The starting design was a 63-residue helical minibinder against RuvC, the bacterial enzyme that cuts Holliday junctions.

Target sequence: MDEVPTDLRVLGIDPGSAVTGYGIVVLRGQELTALEYGAWRLDVRLPLEERLRQLYEAIVALVAGYRPQEVAIEDFYVGHARAAVTIGQVRAMALLAAAQAGLPVSLYRPLEVKQAVVGYGLGDKAQVQEMVRALLRLETAPQPPDAADALAVAICHALKRMAQQALRRASGGRP

Starting binder: MKELEKEVKEAFPKFSDDFMAIVYFVKNGSIPKSLLKRWLKVYEKMDKKEYKKAIKVLKKILK

Backbone model:
């Protein structure tokens, strides 16, 4: 009993200490398209708390403007101790912004994202960027590269949602 | 189809679970073949040796 088809708008976030990528993917049926993407470069000359405030406000504005329904965030936890802490703080701003808007959040590890998007093997950066372009039917790879990485996070989530929908149809149930 | 199943199983450790779910649903008609063609085109364009088996498997699935 389907009343009205709805587009699922997924916001993907690629947290970074200096550059944070964002990307919004629309899943309609089994089709993926890019709605918006980009990156925020934070002024590293500012104190950390000011950089985090600016990032939080940018995420809130993005959510208010594009009204994504679900948020997918890359969950990075390995690397240099200081970089890992800073990335965690950036991720917390995305988590807080999603919670403030009442949006569900899914966390994805970097390898999980790369493997979902590329489909085969480990997925290097060039493979991910080209696959993002192709899956979203873009003429060129998204720029900056941080935006492509964030779109990859959103695609990873959208593919899981697509598979969940297909599973329901294959088992003979209605949505 | 027995030959294809063997080749898929041999390639399975390198295909992601998410991708294999898509393949499964393409085979049962729940997801159109056109979605898999996007991956195939990229694998062919990049022309990397690591993709050789993946290309072979996908071409058989998409016949």
């Amino acid at each position: 009993m389907d009343e009205v088809p709805t587009d699922l708008r997924v916001l993907g976030i690629d947290p970074g200490s200096a550059v944070t990528g964002y990307g919004i993917v629309v899943l309609r049926g089994q089709e993926l398209t890019a709605l918006e993407y980009g990156a925020w470069r934070l002024d590293v000359r500012l104190p950390l708390e000011e950089r985090l405030r600016q990032l939080y406000e940018a995420i809130v504005a993005l959510v208010a403007g594009y009204r994504p329904q679900e948020v997918a965030i890359e969950d990075f936890y390995v690397g240099h101790a200081r970089a890992a802490v800073t990335i965690g703080q950036v991720r917390a701003m995305a988590l807080l912004a999603a919670a403030q808007a009442g949006l569900p959040v899914s966390l994805y590890r970097p390898l999980e994202v790369k493997q979902a998007v590329v489909g085969y093997g480990l997925g290097d950066k060039a493979q991910v960027q080209e696959m993002v372009r192709a899956l979203l039917r873009l003429e060129t790879a998204p720029q900056p590269p941080d935006a492509a990485d964030a779109l990859a996070v959103a695609i990873c989530h959208a593919l899981k949602r697509m598979a969940q929908q297909a599973l329901r149809r294959a088992s003979g149930g209605r949505p | 189809m027995k030959e294809l199943e063997k080749e898929v199983k041999e390639a399975f450790p390198k295909f992601s679970d998410d991708f294999m779910a898509i393949v499964y649903f393409v085979k049962n008609g729940s997801i159109p073949k056109s979605l898999l063609k996007r991956w195939l085109k990229v694998y062919e364009k990049m022309d990397k040796k690591e993709y050789k088996k993946a290309i072979k498997v996908l071409k058989k699935i998409l016949k």

The binder's loop at positions 14 to 16 lay along a target loop running from Gly119 to Gly121. Its second helix reached the target helix bearing Ala163, Ala166 and Leu167, its third covered target Met131 and Leu135, and its fourth met target Tyr120 and Gln127. All structures and binding outcomes here were computed, not measured.

The first design changed Glu50 to Arg, and the predicted verdict was a large impairment. From the fourth helix, the glutamate had hydrogen-bonded to target Gln127. Arginine reverses the charge and cannot accept such a bond, which may explain why no reliable complex emerged. The starting binder remained the working design.

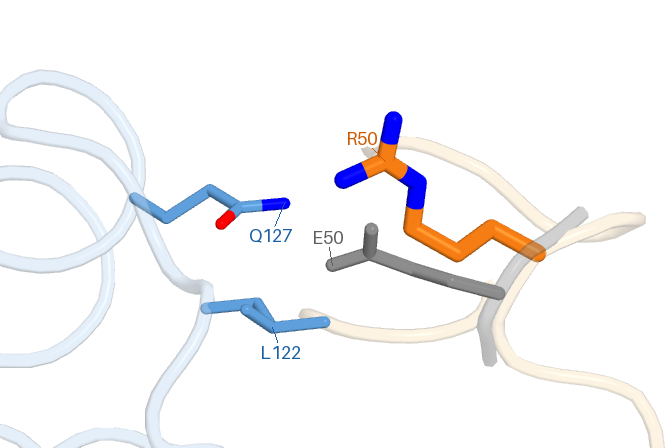
Glu50 to Arg near target Leu122 and Gln127, with the old side chain gray, the new one orange and target residues blue. These views use one predicted model apiece and draw its polar contacts as dashes; the discussion ignores those that don't recur across predictions.

With Phe19 changed to Arg, the binder was expected to hold far less tightly than the working design. This second-helix ring had rested against target Gly119, where the lack of a side chain leaves backbone exposed. A flexible, charged arginine probably covered that surface poorly, although its placement was uncertain.

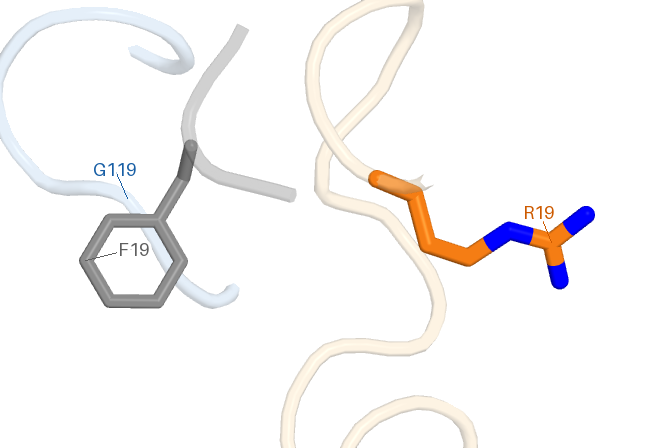
Phe19 to Arg, laid onto the earlier design's pose, beside target Gly119.

Once Arg38 was mutated to Asp, predicted binding was sharply reduced. This third-helix arginine had formed a salt bridge with target Glu31 and a hydrogen bond to the backbone of Leu135, despite the target's nearby Arg137. The variant had no dependable placement, but aspartate would presumably forfeit both bonds and repel Glu31.

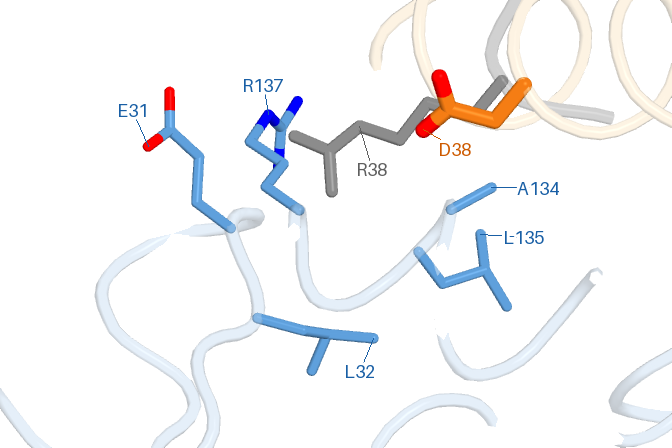
Arg38 to Asp among target Glu31, Leu135 and Arg137.

Phe25 to Asn came out far worse than the working design in the prediction. From the second helix, phenylalanine had covered target Ala163, Ala166 and Leu167. A small polar amide is probably a poor partner for that hydrophobic patch, and the model could not settle on a bound arrangement.

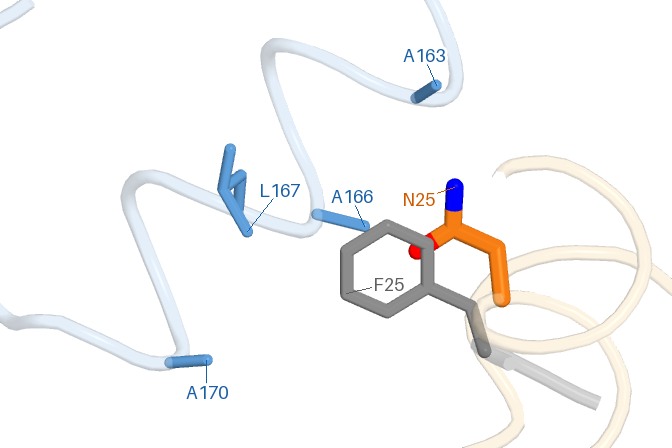
Phe25 to Asn facing target Ala163, Ala166 and Leu167.

Our model estimated that Tyr43 to Phe diminished binding. The third-helix ring still touched target Met131, but without its hydroxyl it lost the hydrogen bond to the backbone of Val118. Binder Phe15, Ser16 and Asp18 also lost contacts, suggesting that the hydroxyl helped seat the neighboring interface.

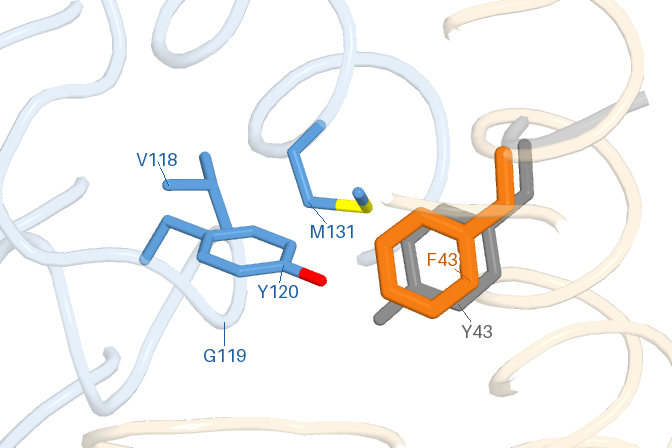
Tyr43 to Phe with target Val118, Tyr120 and Met131.

Set against the working design, the Lys14 to Pro variant was predicted to be far inferior. This loop lysine had leaned on target Tyr120 and shared a backbone hydrogen bond with Gly121. Proline lacks an amide hydrogen and restricts the backbone, so it may have disrupted that pairing, though no trustworthy complex was available to check.

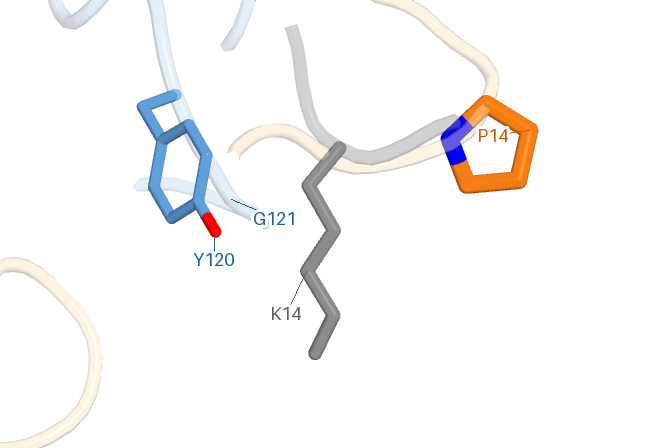
Lys14 to Pro, laid onto the earlier design's pose, beside target Tyr120 and Gly121.

When Ile22 to Ala was introduced, the computed verdict was a severe impairment. The second-helix isoleucine had only grazed target Leu159 and Met162, so direct contacts hardly explain why the variant found no clear seat. Its bulk may have supported the binder's own fold.

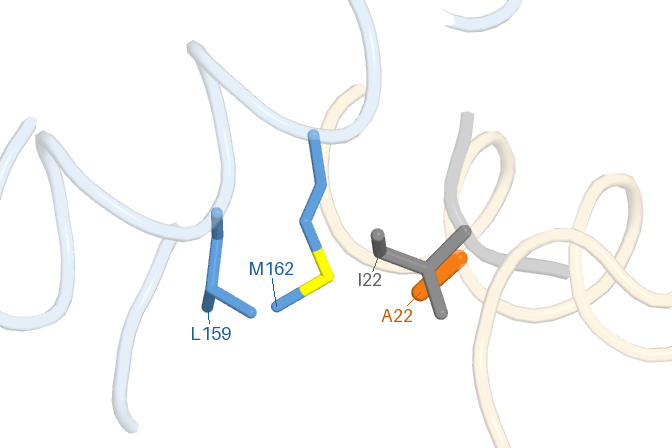
Ile22 to Ala near target Leu159 and Met162.

A binder carrying Tyr43 to Leu was expected to bind much less avidly than the working design. Leucine offers neither the hydroxyl that bonded to target Val118 nor the ring that met Met131, and the complex became uncertain. Since phenylalanine had cost less, both ring and hydroxyl probably contributed.

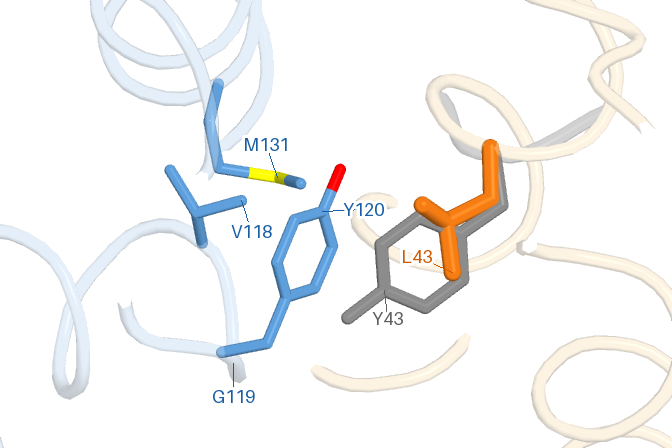
Tyr43 to Leu with target Val118, Tyr120 and Met131.

With Trp39 to Ala applied, modelled binding fell steeply. This third-helix tryptophan had nestled against target Met131, Leu135 and Leu159 while hydrogen-bonding to the backbone of Val117. Alanine can neither fill that space nor supply the bond, a likely reason the binder could no longer be placed reliably.

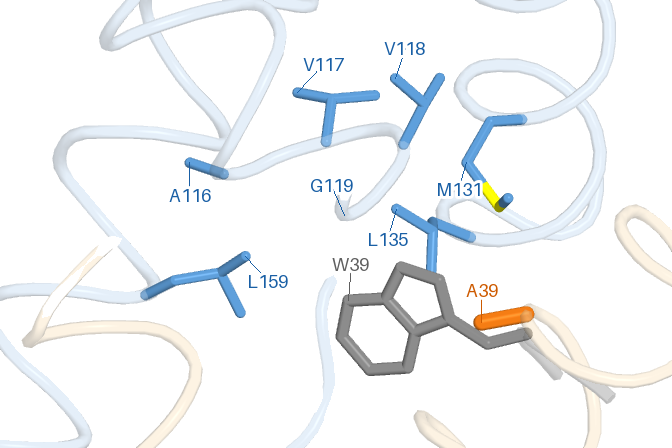
Trp39 to Ala among target Val117, Met131, Leu135 and Leu159.

For Ser16 to Arg, the computed comparison with the working design read far worse. The loop serine had tucked against target Gln115 and bonded to its backbone, while its own backbone paired with target Gly119. Arginine was probably too large for such close quarters, and no convincing arrangement appeared.

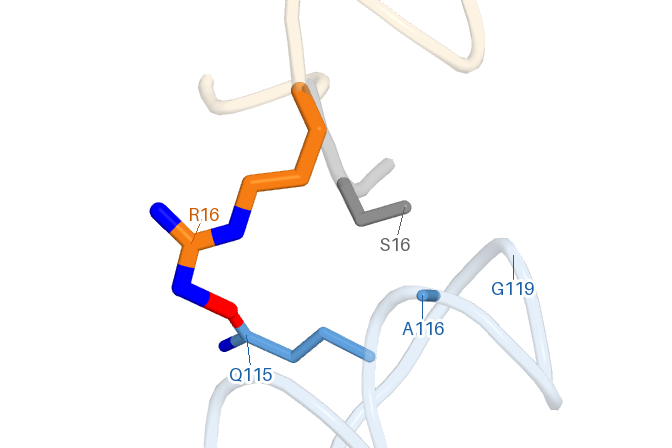
Ser16 to Arg beside target Gln115, Ala116 and Gly119.

The model estimated that Ile31 to Ser weakened binding. From the loop after the second helix, isoleucine had touched target Gln30, Met162 and Ala166. Serine stayed against Gln30 and added a hydrogen bond to it, but let go of the others. The new bond apparently could not repay the lost hydrophobic contact.

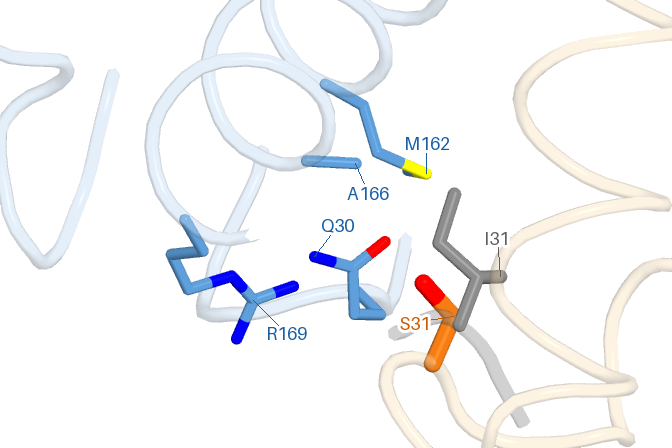
Ile31 to Ser near target Gln30, Met162 and Ala166.

Compared with the working design, the Lys53 to Arg variant was about equal in predicted binding. Both side chains merely brushed target Tyr120 from the fourth helix, and both are positive, so the interface had little reason to change. Lysine stayed.

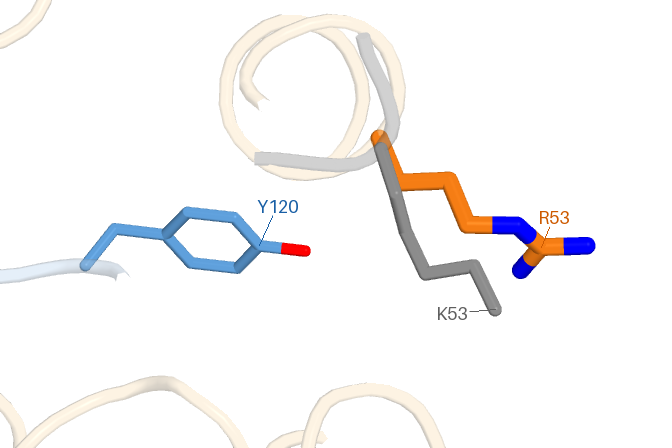
Lys53 to Arg beside target Tyr120.

When Asn28 to Leu was introduced, the predicted verdict was an improvement. The second-helix asparagine had skimmed target Ala170, and leucine made no lasting target contact, so local contacts do not explain the gain. Leucine may have stabilized the helix, and elsewhere binder Tyr43 gained a hydrogen bond to the backbone of target Tyr120. This became the working design.

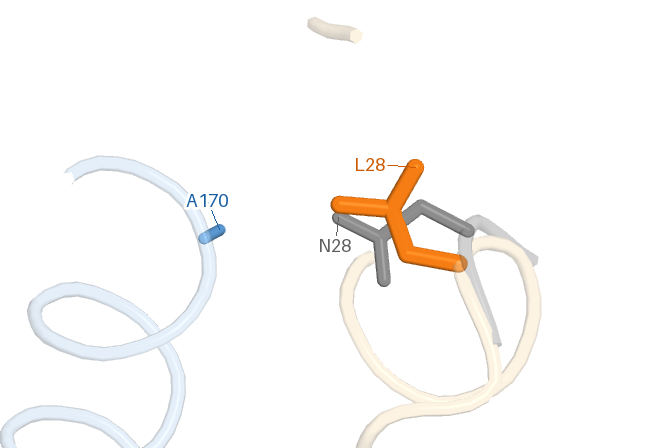
Asn28 to Leu near target Ala170.

With Phe25 changed to Ser, the binder was expected to bind far more weakly than the new working design. Serine scarcely reached target Ala166 and Leu167, and binder Lys14 and Ser16 lost hydrogen bonds farther away. New contacts from binder Ala21 and Leu28 did not compensate. As with asparagine, a small polar residue seemed unable to replace the ring.

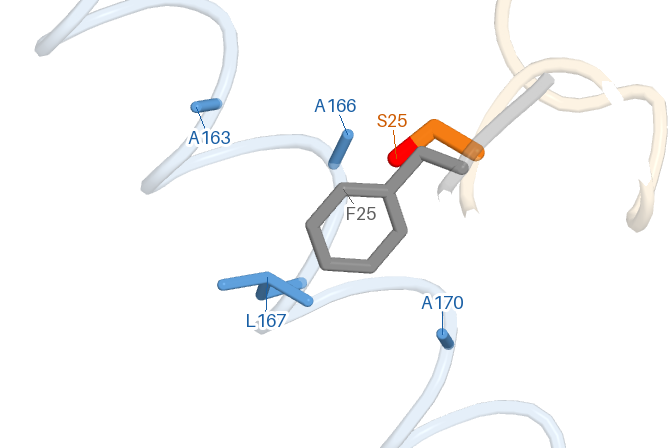
Phe25 to Ser facing target Ala163, Ala166 and Leu167.

With Ser30 to Tyr applied, modelled binding was enhanced. This loop serine had made a backbone hydrogen bond to target Gln30. Tyrosine instead lay against target Ala166, Arg169 and Ala170, with a backbone hydrogen bond to Arg169. Its broad ring plausibly extended coverage of the helix that binder Phe25 already touched. The mutation joined Leu28 in the working design.

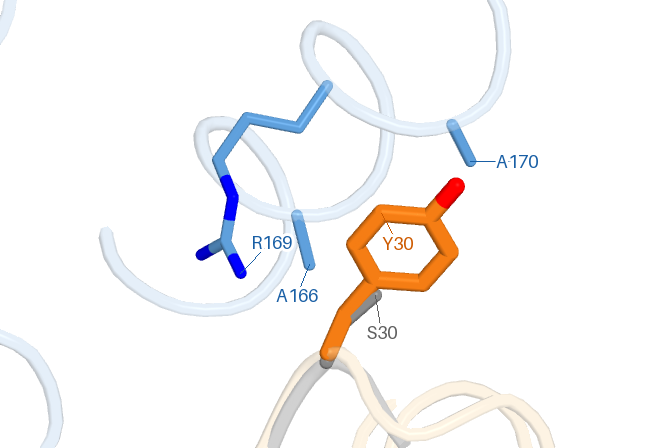
Ser30 to Tyr with target Ala166, Arg169 and Ala170.

Met46 to Leu registered as roughly equivalent to the working design in the prediction. Either third-helix side chain rested on target Gln127, suggesting that similar hydrophobic bulk was enough there. Methionine was retained.

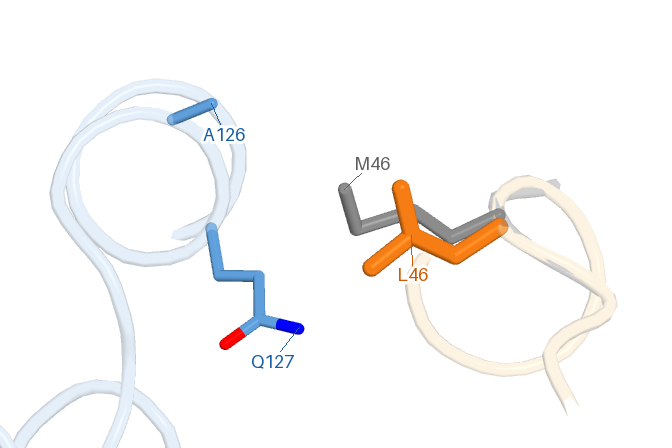
Met46 to Leu beside target Ala126 and Gln127.

The best design overall carried Asn28 to Leu and Ser30 to Tyr. It had a confidently modelled interface and was predicted to bind far better than the start.

Final binder: MKELEKEVKEAFPKFSDDFMAIVYFVKLGYIPKSLLKRWLKVYEKMDKKEYKKAIKVLKKILK

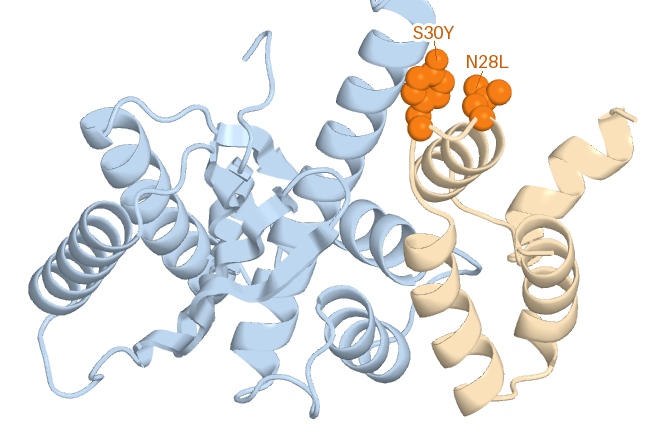
The whole final complex, with the target pale blue, the binder pale orange and the side chains changed by Asn28 to Leu and Ser30 to Tyr as orange spheres.

The predictions favor a binder that satisfies RuvC's exposed backbone from Gln115 to Gly121. On the binder, that means a backbone free to hydrogen-bond at position 14, a small serine at 16, a flat ring at 19, and aromatic hydrogen-bond donors at Trp39 and Tyr43. They also favor keeping binder Arg38 opposite target Glu31, and binder Glu50 opposite target Gln127.

Along the target helix from Leu159 to Ala170, the preference is for hydrophobic or aromatic bulk, supplied by binder Ile22, Phe25, Tyr30 and Ile31, with Leu28 perhaps helping indirectly. Binder positions 46 and 53 appear to tolerate conservative swaps. The changes to avoid are proline at 14, arginine at 16 or 19, charge reversal at 38 or 50, loss of the hydroxyl at 43, and small or polar replacements for the large hydrophobic side chains.